# Antibody substitutions against a ribonuclease P protein

The target is the protein component of ribonuclease P from a Chlorobiota bacterium. This enzyme trims the 5′ end of precursor tRNAs.

Target sequence: MVKLRPLKRRKEIQHLWEQGQRLTSAMMTVVVLYREGENKGDVGYVVSVPRRRVRQAVERNRLRRLMRAALCTAVKQMQSTEGDIPFRAVGLVWRGSEEKPVKRLRLWDILPQVRELLRRAWEGCL

The site is mostly helical, spanning parts of the target's Thr73 to Glu82 and Trp108 to Glu123, with loop residues Met27, Gly83 and Leu126. It combines charged side chains with hydrophobic ones such as Trp108 and Pro112.

The binder is an antibody Fv, starting from: VH: QVQLVESGPGRVKPSQTLSLTCTVSGDPSGNLKGILNWIRQPAGKELEWIGRIRSNGNAYYNPSLKSRVTISVDRSKNEFSLTLNSVTAADTAVYFCGRFIYSDARAYWGQGTLVTVSS VL: AIQMTQSPSTLSASVGDRVTITCRASQDIYGLIAWYQQKPGKAPKLLIYDLSFRASGVPTRFSGSGSGTEFTLTISSLQPDDFASYYCQQQDKYYTFGRGTKVEIK

Backbone model:
């Protein structure tokens, strides 16, 4: 199935942030670049947890791992249920959690939020 | 206001094909946008999912019905349709068409149509 | 296919009660669950999708939650309009309804 590839080149990441379309919830912002033409190939990704939102580096690293896992799972589920993925790249930006401290967050807290935002972005492509 | 209306015969003989059409109207952003579902409910019984389709033709069916069922879309008529082959009395139910749109967080349903399978 | 075990099958409650309905999936469905309300002779009405998101226009007294294979619909303060049947539905590739819960006036 489609694979997620971390974006590592600064210009690719900057392009995503500058040109991607944004959808925002209380918990996070999703930024997407749509494919041109056929929906094939790897999906580039980047996750961001701003220091102002999560002060401890250990917690930011843990949260980035959870967000990557949620993104991977959501994209696989969307491909299984929707077919071809329309995204060339996806960025996730953490905004906060009102109900749980970061150290108690689990994949179940994050995955539905990521998936709902991505499904809204997918529907906008059709 | 968005409306879904089921149409088709109310009675079908055993071994024949049941065909239903759902006509969608009232959405200027695209009547067939979203996930388009068929479900059914025998009298006094539980809801059963038949299948779903997107306007691009991607369809998924209940595995227990897959050999007999087809769902299709006609974008020019704002319709999506259900075909169920080789029906028996067990296929007697109220059939509903439905539409869910993520961007609106809304589900829309028809009123349902009773289909009776009898000689 | 994924099985959904919904309980209880029938529940008697009074206006103002907190009502809890449970569904258990036979395997991990990663929160791909919806909840529907249905009144006799009517189409189902979507309450909750993707675990915890309320459909547009659904009162805040309805909430969905869960983890693993266990999922819950909660009505925080039952209203007269809430006496109905409720169905969970897993919404992975192939959808599956639970058998339903009838909420009756006590």
């Amino acid at each position: 199935m489609v694979k997620l590839r971390p974006l590592k080149r600064r210009k690719e990441i900057q392009h995503l942030w500058e040109q991607g379309q944004r959808l925002t919830s209380a918990m996070m912002t999703v930024v997407v670049l749509y494919r041109e033409g056929e929906n094939k190939g790897d999906v580039g990704y980047v996750v961001s947890v701003p220091r102002r939102r999560v002060r401890q580096a250990v917690e930011r690293n843990r949260l980035r791992r959870l967000m990557r896992a949620a993104l991977c799972t959501a994209v696989k589920q969307m491909q299984s249920t929707e077919g071809d993925i329309p995204f060339r790249a996806v960025g996730l930006v953490w905004r906060g959690s009102e109900e749980k401290p970061v150290k108690r967050l689990r994949l179940w807290d994050i995955l539905p939020q990521v998936r709902e935002l991505l499904r809204r972005a997918w529907e906008g492509c059709l | 206001q968005v409306q879904l209306v089921e149409s088709g015969p109310g009675r079908v003989k055993p071994s024949q094909t049941l065909s239903l059409t759902c006509t969608v109207s009232g959405d200027p952003s695209g009547n067939l946008k979203g996930i388009l579902n068929w479900i059914r409910q025998p009298a006094g019984k539980e809801l059963e999912w038949i299948g779903r389709i997107r306007s691009n033709g991607n369809a998924y069916y209940n595995p227990s019905l897959k050999s007999r069922v087809t769902i299709s879309v006609d974008r020019s008529k704002n319709e999506f349709s259900l075909t169920l082959n080789s029906v028996t009395a067990a296929d007697t139910a109220v059939y509903f068409c439905g539409r869910f749109i993520y961007s609106d967080a809304r589900a829309y349903w028809g009123q349902g149509t009773l289909v009776t399978v009898s000689s | 296919a994924i099985q959904m075990t919904q309980s209880p099958s029938t529940l008697s409650a009074s206006v103002g009660d907190r009502v809890t309905i449970t569904c258990r999936a036979s395997q991990d469905i990663y929160g791909l669950i919806a909840w529907y309300q249905q009144k006799p002779g009517k189409a189902p009405k979507l309450l909750i999708y993707d675990l915890s998101f309320r459909a547009s226009g659904v009162p805040t007294r309805f909430s969905g939650s869960g983890s693993g294979t266990e999922f819950t619909l909660t009505i925080s303060s039952l209203q007269p309009d809430d006496f109905a049947s409720y169905y969970c539905q897993q919404q992975d590739k192939y959808y599956t309804f639970g058998r339903g819960t009838k909420v009756e006036i006590k």

Binder residues are labelled heavy or light and numbered sequentially along each chain, without an antibody numbering scheme. Each variant is made from and compared with the baseline, the best design so far. All structures and binding effects here are computed, not measured.

## Light Phe53 to Tyr

Q: What does changing light Phe53 to Tyr, in CDR-L2, do?

A: Computed binding goes down sharply. Phenylalanine rests against the target's Pro112, Gln113 and Glu116, whereas the tyrosine variant cannot be placed reliably. The added hydroxyl may be hard to accommodate, though no dependable structure shows why.

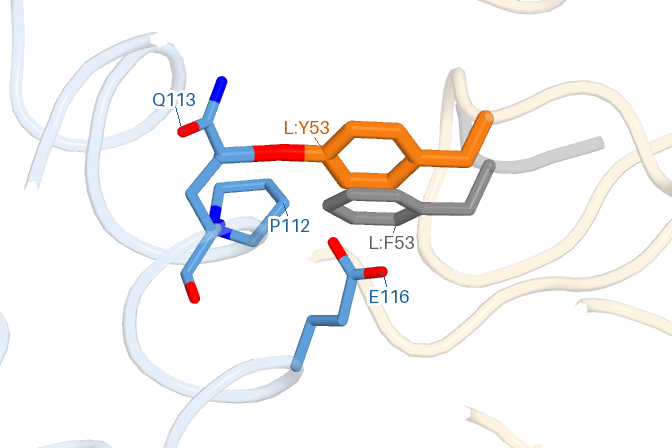
Light Phe53 to Tyr, with the old side chain gray, the new one orange, and target Pro112, Gln113 and Glu116 blue. The close-ups each come from a single predicted structure, whose polar contacts are dashed; a bond that most other predictions lack is treated as absent in the text.

## Light Leu51 to Glu

Q: How does light Leu51 to Glu, in the same loop, fare?

A: It is strongly disfavored by the calculation. Leucine lies on the target's Trp108 and Pro112, and with glutamate the model finds no convincing complex. Burying a carboxylate against these nonpolar rings would probably cost it water without supplying a charged partner.

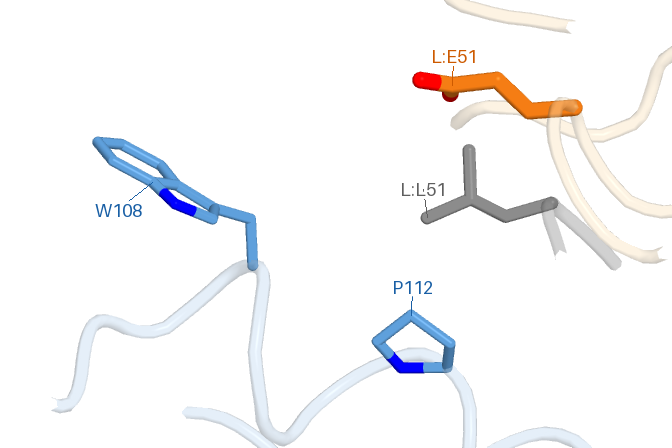
Light Leu51 to Glu, beside target Trp108 and Pro112.

## Heavy Tyr60 to His

Q: What follows from heavy Tyr60 to His, in CDR-H2?

A: The predicted effect is negative. Tyrosine packs against the target's Thr81. Histidine keeps that contact and adds a hydrogen bond to the Thr81 backbone, while heavy Arg54 loses touch with target Leu126. The smaller ring may cover the surface less well, and a new hydrogen bond need not be a net gain.

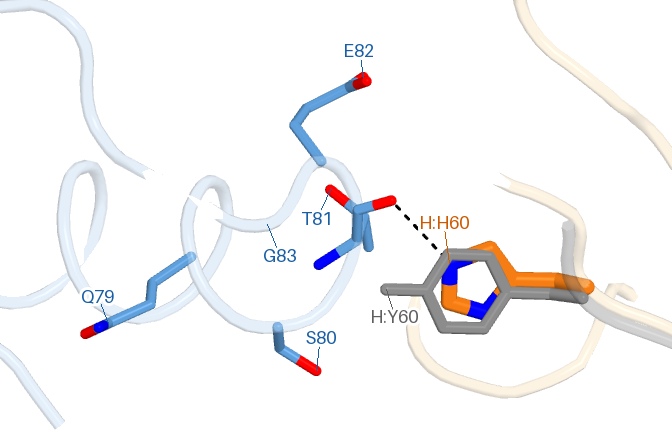
Heavy Tyr60 to His, near target Ser80, Thr81 and Glu82.

## Light Leu32 to Phe

Q: What happens when light Leu32, in CDR-L1, becomes Phe?

A: The variant is much less likely to bind, by the model. Leucine sits against the target's Gln77 and Arg115, but no trustworthy arrangement emerges with phenylalanine. A flat, rigid ring may suit this spot less well than a branched chain.

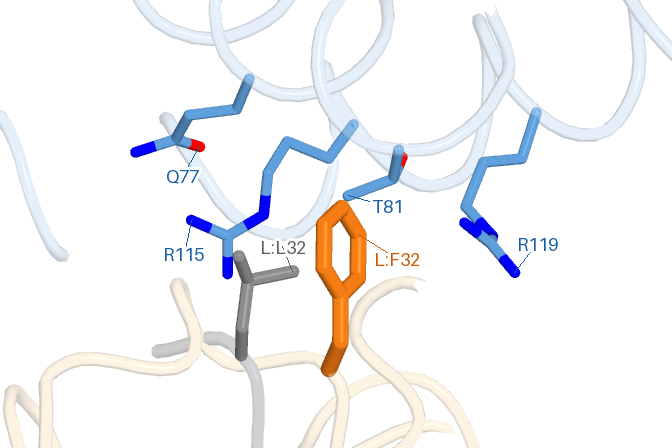
Light Leu32 to Phe, among target Gln77, Thr81, Arg115 and Arg119.

## Light Gly31 to Ser

Q: How does the model respond to light Gly31 to Ser, in CDR-L1?

A: The substitution is computed to be highly unfavorable. The backbone here hydrogen-bonds to the target's Arg115 before and after, and light Asp50 even gains a salt bridge to that arginine. These contacts do not explain the drop. The loop may need glycine's small size or backbone freedom.

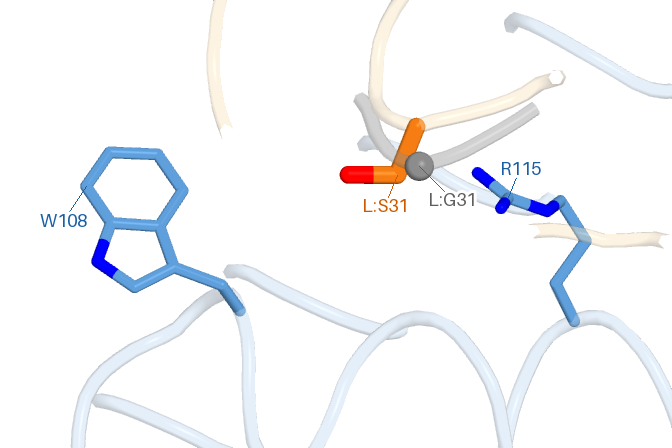
Light Gly31 to Ser, near target Trp108 and Arg115.

## Heavy Asn58 to Arg

Q: What does heavy Asn58 to Arg, in CDR-H2, do?

A: Computed binding goes up. Arginine preserves asparagine's hydrogen bond to the backbone of target Glu82 and also reaches target Gly83, although heavy Arg54 loses its Leu126 contact. The longer reach, and a positive charge near an acidic stretch, plausibly help, but no new salt bridge appears. This variant becomes the baseline.

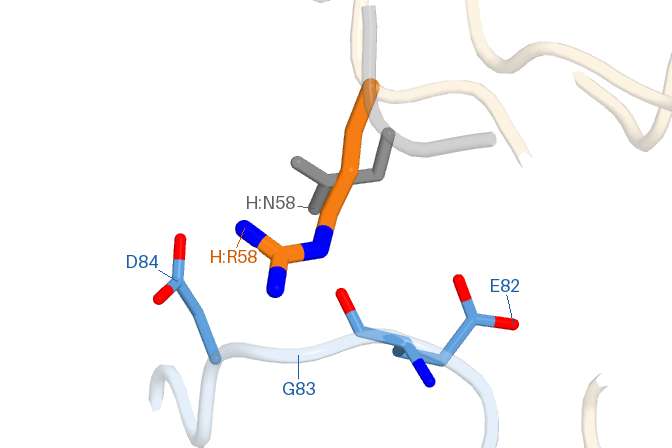
Heavy Asn58 to Arg, beside target Glu82, Gly83 and Asp84.

## Light Ser52 to Tyr

Q: How does light Ser52 to Tyr, in CDR-L2, turn out?

A: The predicted effect is positive. Serine has no consistent partner on the target. Tyrosine lies against the target's Pro112 and hydrogen-bonds to Gln113 and the Asp109 backbone. A ring with a polar tip seems well matched to a proline flanked by polar groups. It joins heavy Arg58 in the baseline.

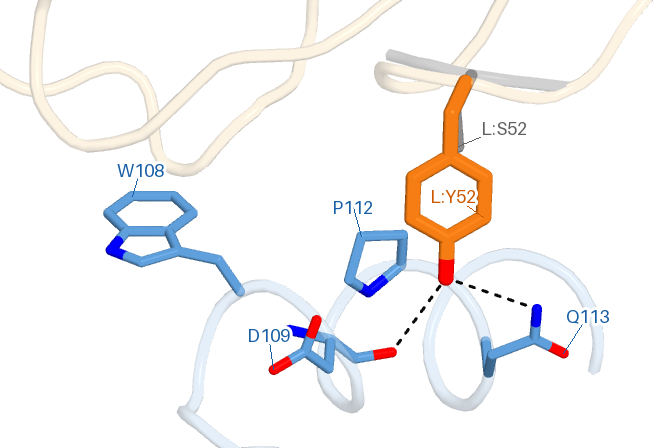
Light Ser52 to Tyr, with target Trp108, Asp109, Pro112 and Gln113.

## Heavy Ile101 to Leu

Q: What comes of heavy Ile101 to Leu, in CDR-H3?

A: Computed binding is essentially unchanged. Isoleucine only grazes the target's Glu123, and leucine settles against it more fully. A little extra nonpolar contact with a charged residue apparently adds little, and the baseline keeps isoleucine.

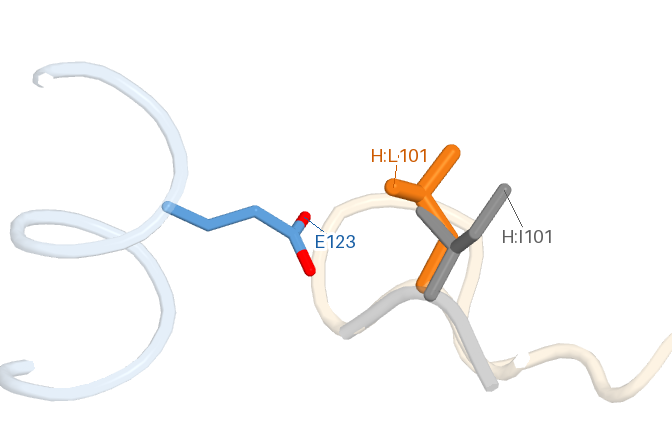
Heavy Ile101 to Leu, next to target Glu123.

## Light Gly31 to Glu

Q: What is the effect of light Gly31 to Glu?

A: The calculation disfavors it heavily. Glycine's backbone bonds to the target's Arg115, and although glutamate could in principle pair with that arginine, the variant has no reliable docked structure. Together with the serine result, this suggests that the position tolerates side chains poorly.

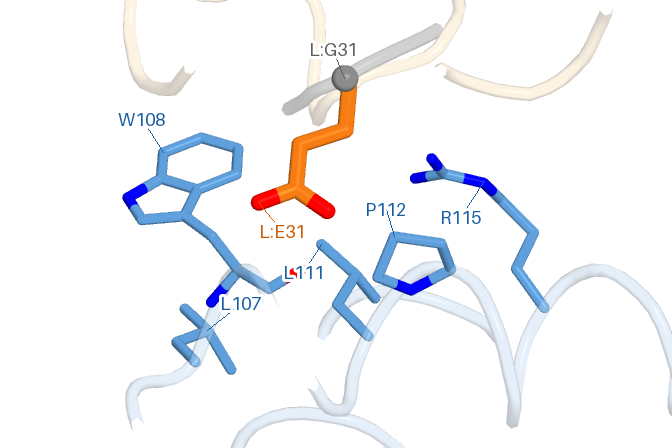
Light Gly31 to Glu, overlaid on the baseline's pose near target Trp108, Leu111, Pro112 and Arg115.

## Heavy Gly34 to Pro

Q: How does heavy Gly34 to Pro, in CDR-H1, compare?

A: The predicted effect is about neutral. Glycine brushes the target's Glu123, while proline makes no lasting contact. Heavy Ile35 and heavy Ser55 now meet target Trp122. Meanwhile heavy Arg54 trades its salt bridge with target Glu82 for simple packing, and heavy Arg58 lets go of Glu82 and Gly83. Gains and losses appear to cancel, so glycine stays.

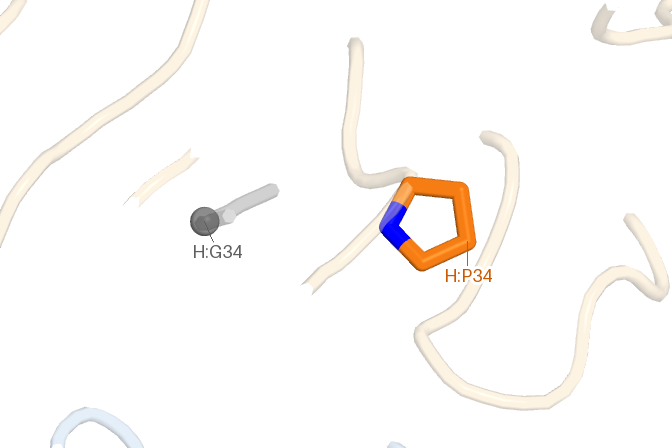
Heavy Gly34 to Pro, with the old binder overlaid on the new pose and no target residue close enough to draw.

## Light Leu32 to Trp

Q: What happens when light Leu32 becomes Trp?

A: Computed binding goes down. Tryptophan retains leucine's contacts with the target's Gln77 and Arg115 and extends to Thr81. However, hydrogen bonds disappear between light Tyr49 and target Glu116, and between light Tyr52 and target Gln113. The ring may shift the light chain's seating. Size alone seems insufficient as an explanation, since the smaller phenylalanine costs more against its own baseline.

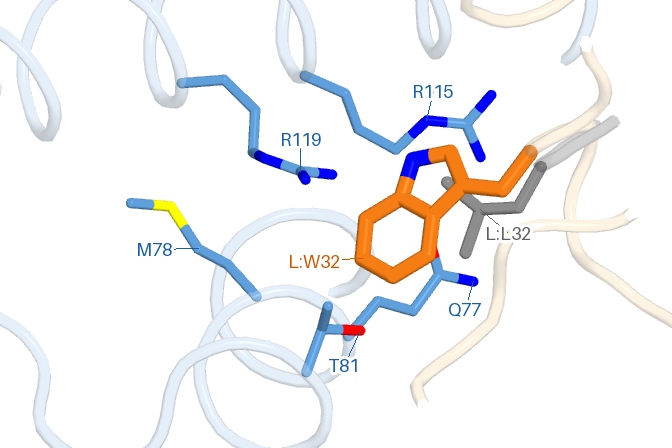
Light Leu32 to Trp, among target Gln77, Thr81, Arg115 and Arg119.

## Light Phe53 to Tyr, on the updated baseline

Q: What does light Phe53 to Tyr do alongside heavy Arg58 and light Tyr52?

A: The predicted effect is again strongly negative. This time tyrosine is placed, touching the target's Pro112, Gln113 and Glu116 as phenylalanine does. Heavy Tyr102 exchanges packing on target Arg120 for Glu123, and light Asp50 gains a salt bridge to target Arg115. Light Tyr49, a framework residue, loses its hydrogen bond to Glu116. The hydroxyl may disturb this neighborhood, but the contacts hardly account for so large a drop.

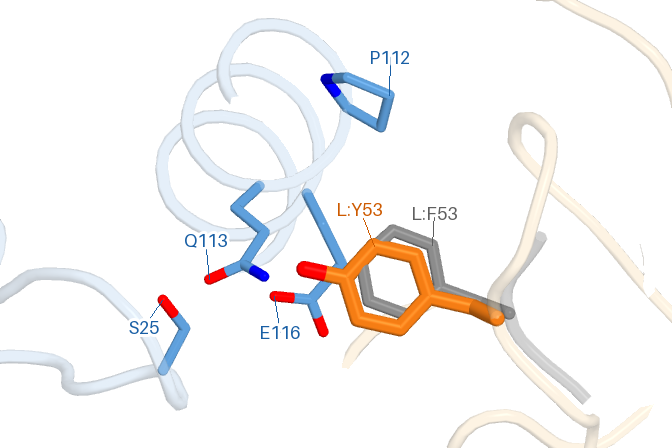
Light Phe53 to Tyr, near target Pro112, Gln113 and Glu116.

## Heavy Tyr102 to Arg

Q: How does heavy Tyr102 to Arg, in CDR-H3, fare?

A: By the model, the variant is far less likely to bind. Tyrosine packs against the target's Arg119 and Arg120, hydrogen-bonds to Arg119, and bonds through its own backbone to Glu123. With arginine, no credible complex is found. Replacing the ring with a positive charge beside these arginines probably brings repulsion.

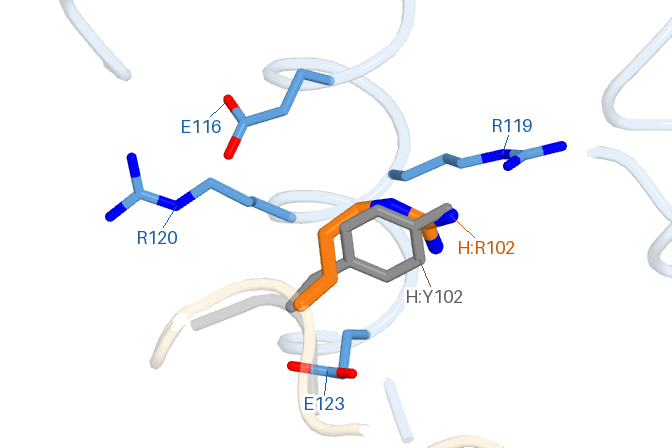
Heavy Tyr102 to Arg, overlaid on the baseline's pose with target Glu116, Arg119, Arg120 and Glu123.

## Light Phe53 to Leu

Q: What follows from light Phe53 to Leu?

A: It is favored by the calculation. Leucine keeps phenylalanine's contacts with the target's Pro112 and Glu116 but gives up Gln113. Light Asp50 gains packing on Pro112 and a salt bridge to target Arg115, and heavy Tyr102 gains packing on target Glu123. That bridge also appears in disfavored variants, so it cannot be the whole explanation. A compact, nonpolar side chain may simply let the loop sit better. Leucine is carried forward.

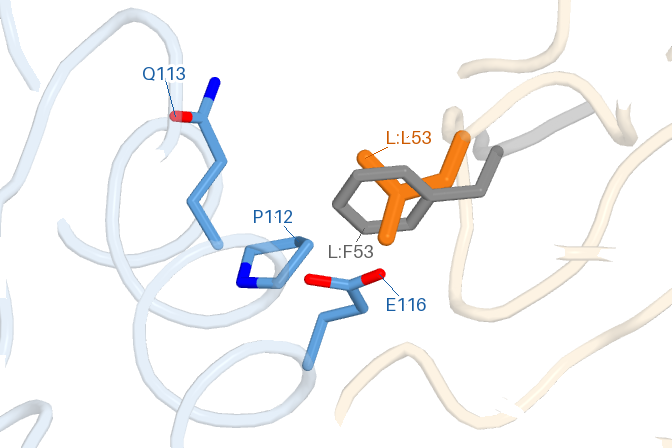
Light Phe53 to Leu, beside target Pro112, Gln113 and Glu116.

## What this target wants

The best design combines heavy Asn58 to Arg, light Ser52 to Tyr and light Phe53 to Leu. Its interface is modelled with confidence, and its computed binding is far above the starting design's.

Final sequence: VH: QVQLVESGPGRVKPSQTLSLTCTVSGDPSGNLKGILNWIRQPAGKELEWIGRIRSNGRAYYNPSLKSRVTISVDRSKNEFSLTLNSVTAADTAVYFCGRFIYSDARAYWGQGTLVTVSS VL: AIQMTQSPSTLSASVGDRVTITCRASQDIYGLIAWYQQKPGKAPKLLIYDLYLRASGVPTRFSGSGSGTEFTLTISSLQPDDFASYYCQQQDKYYTFGRGTKVEIK

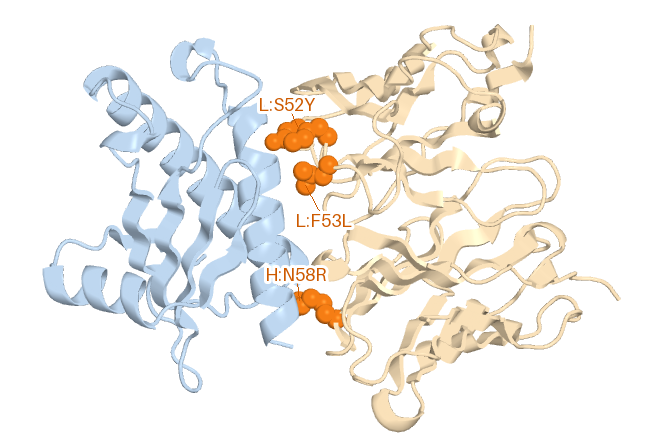
The final complex, with the target pale blue, the binder pale orange and side chains that differ from the start as orange spheres.

Around the target's Trp108 and Pro112, the predictions favor nonpolar packing from light Leu51 and light Leu53, with light Tyr52 adding a ring and hydrogen bonds. Near target Arg115, they favor glycine at light 31 and leucine at light 32. On the heavy chain, they favor Tyr102 against target Arg119 and Arg120, Tyr60 on Thr81, and the long, basic Arg58 at Glu82. Heavy Arg54 and light Asp50 supply salt bridges in the final model, though neither is tested by substitution.

The predictions argue against charge at light 51, serine or glutamate at light 31, aromatic replacements at light 32, tyrosine at light 53, histidine at heavy 60 and arginine at heavy 102. Additional contacts alone do not reliably raise computed binding.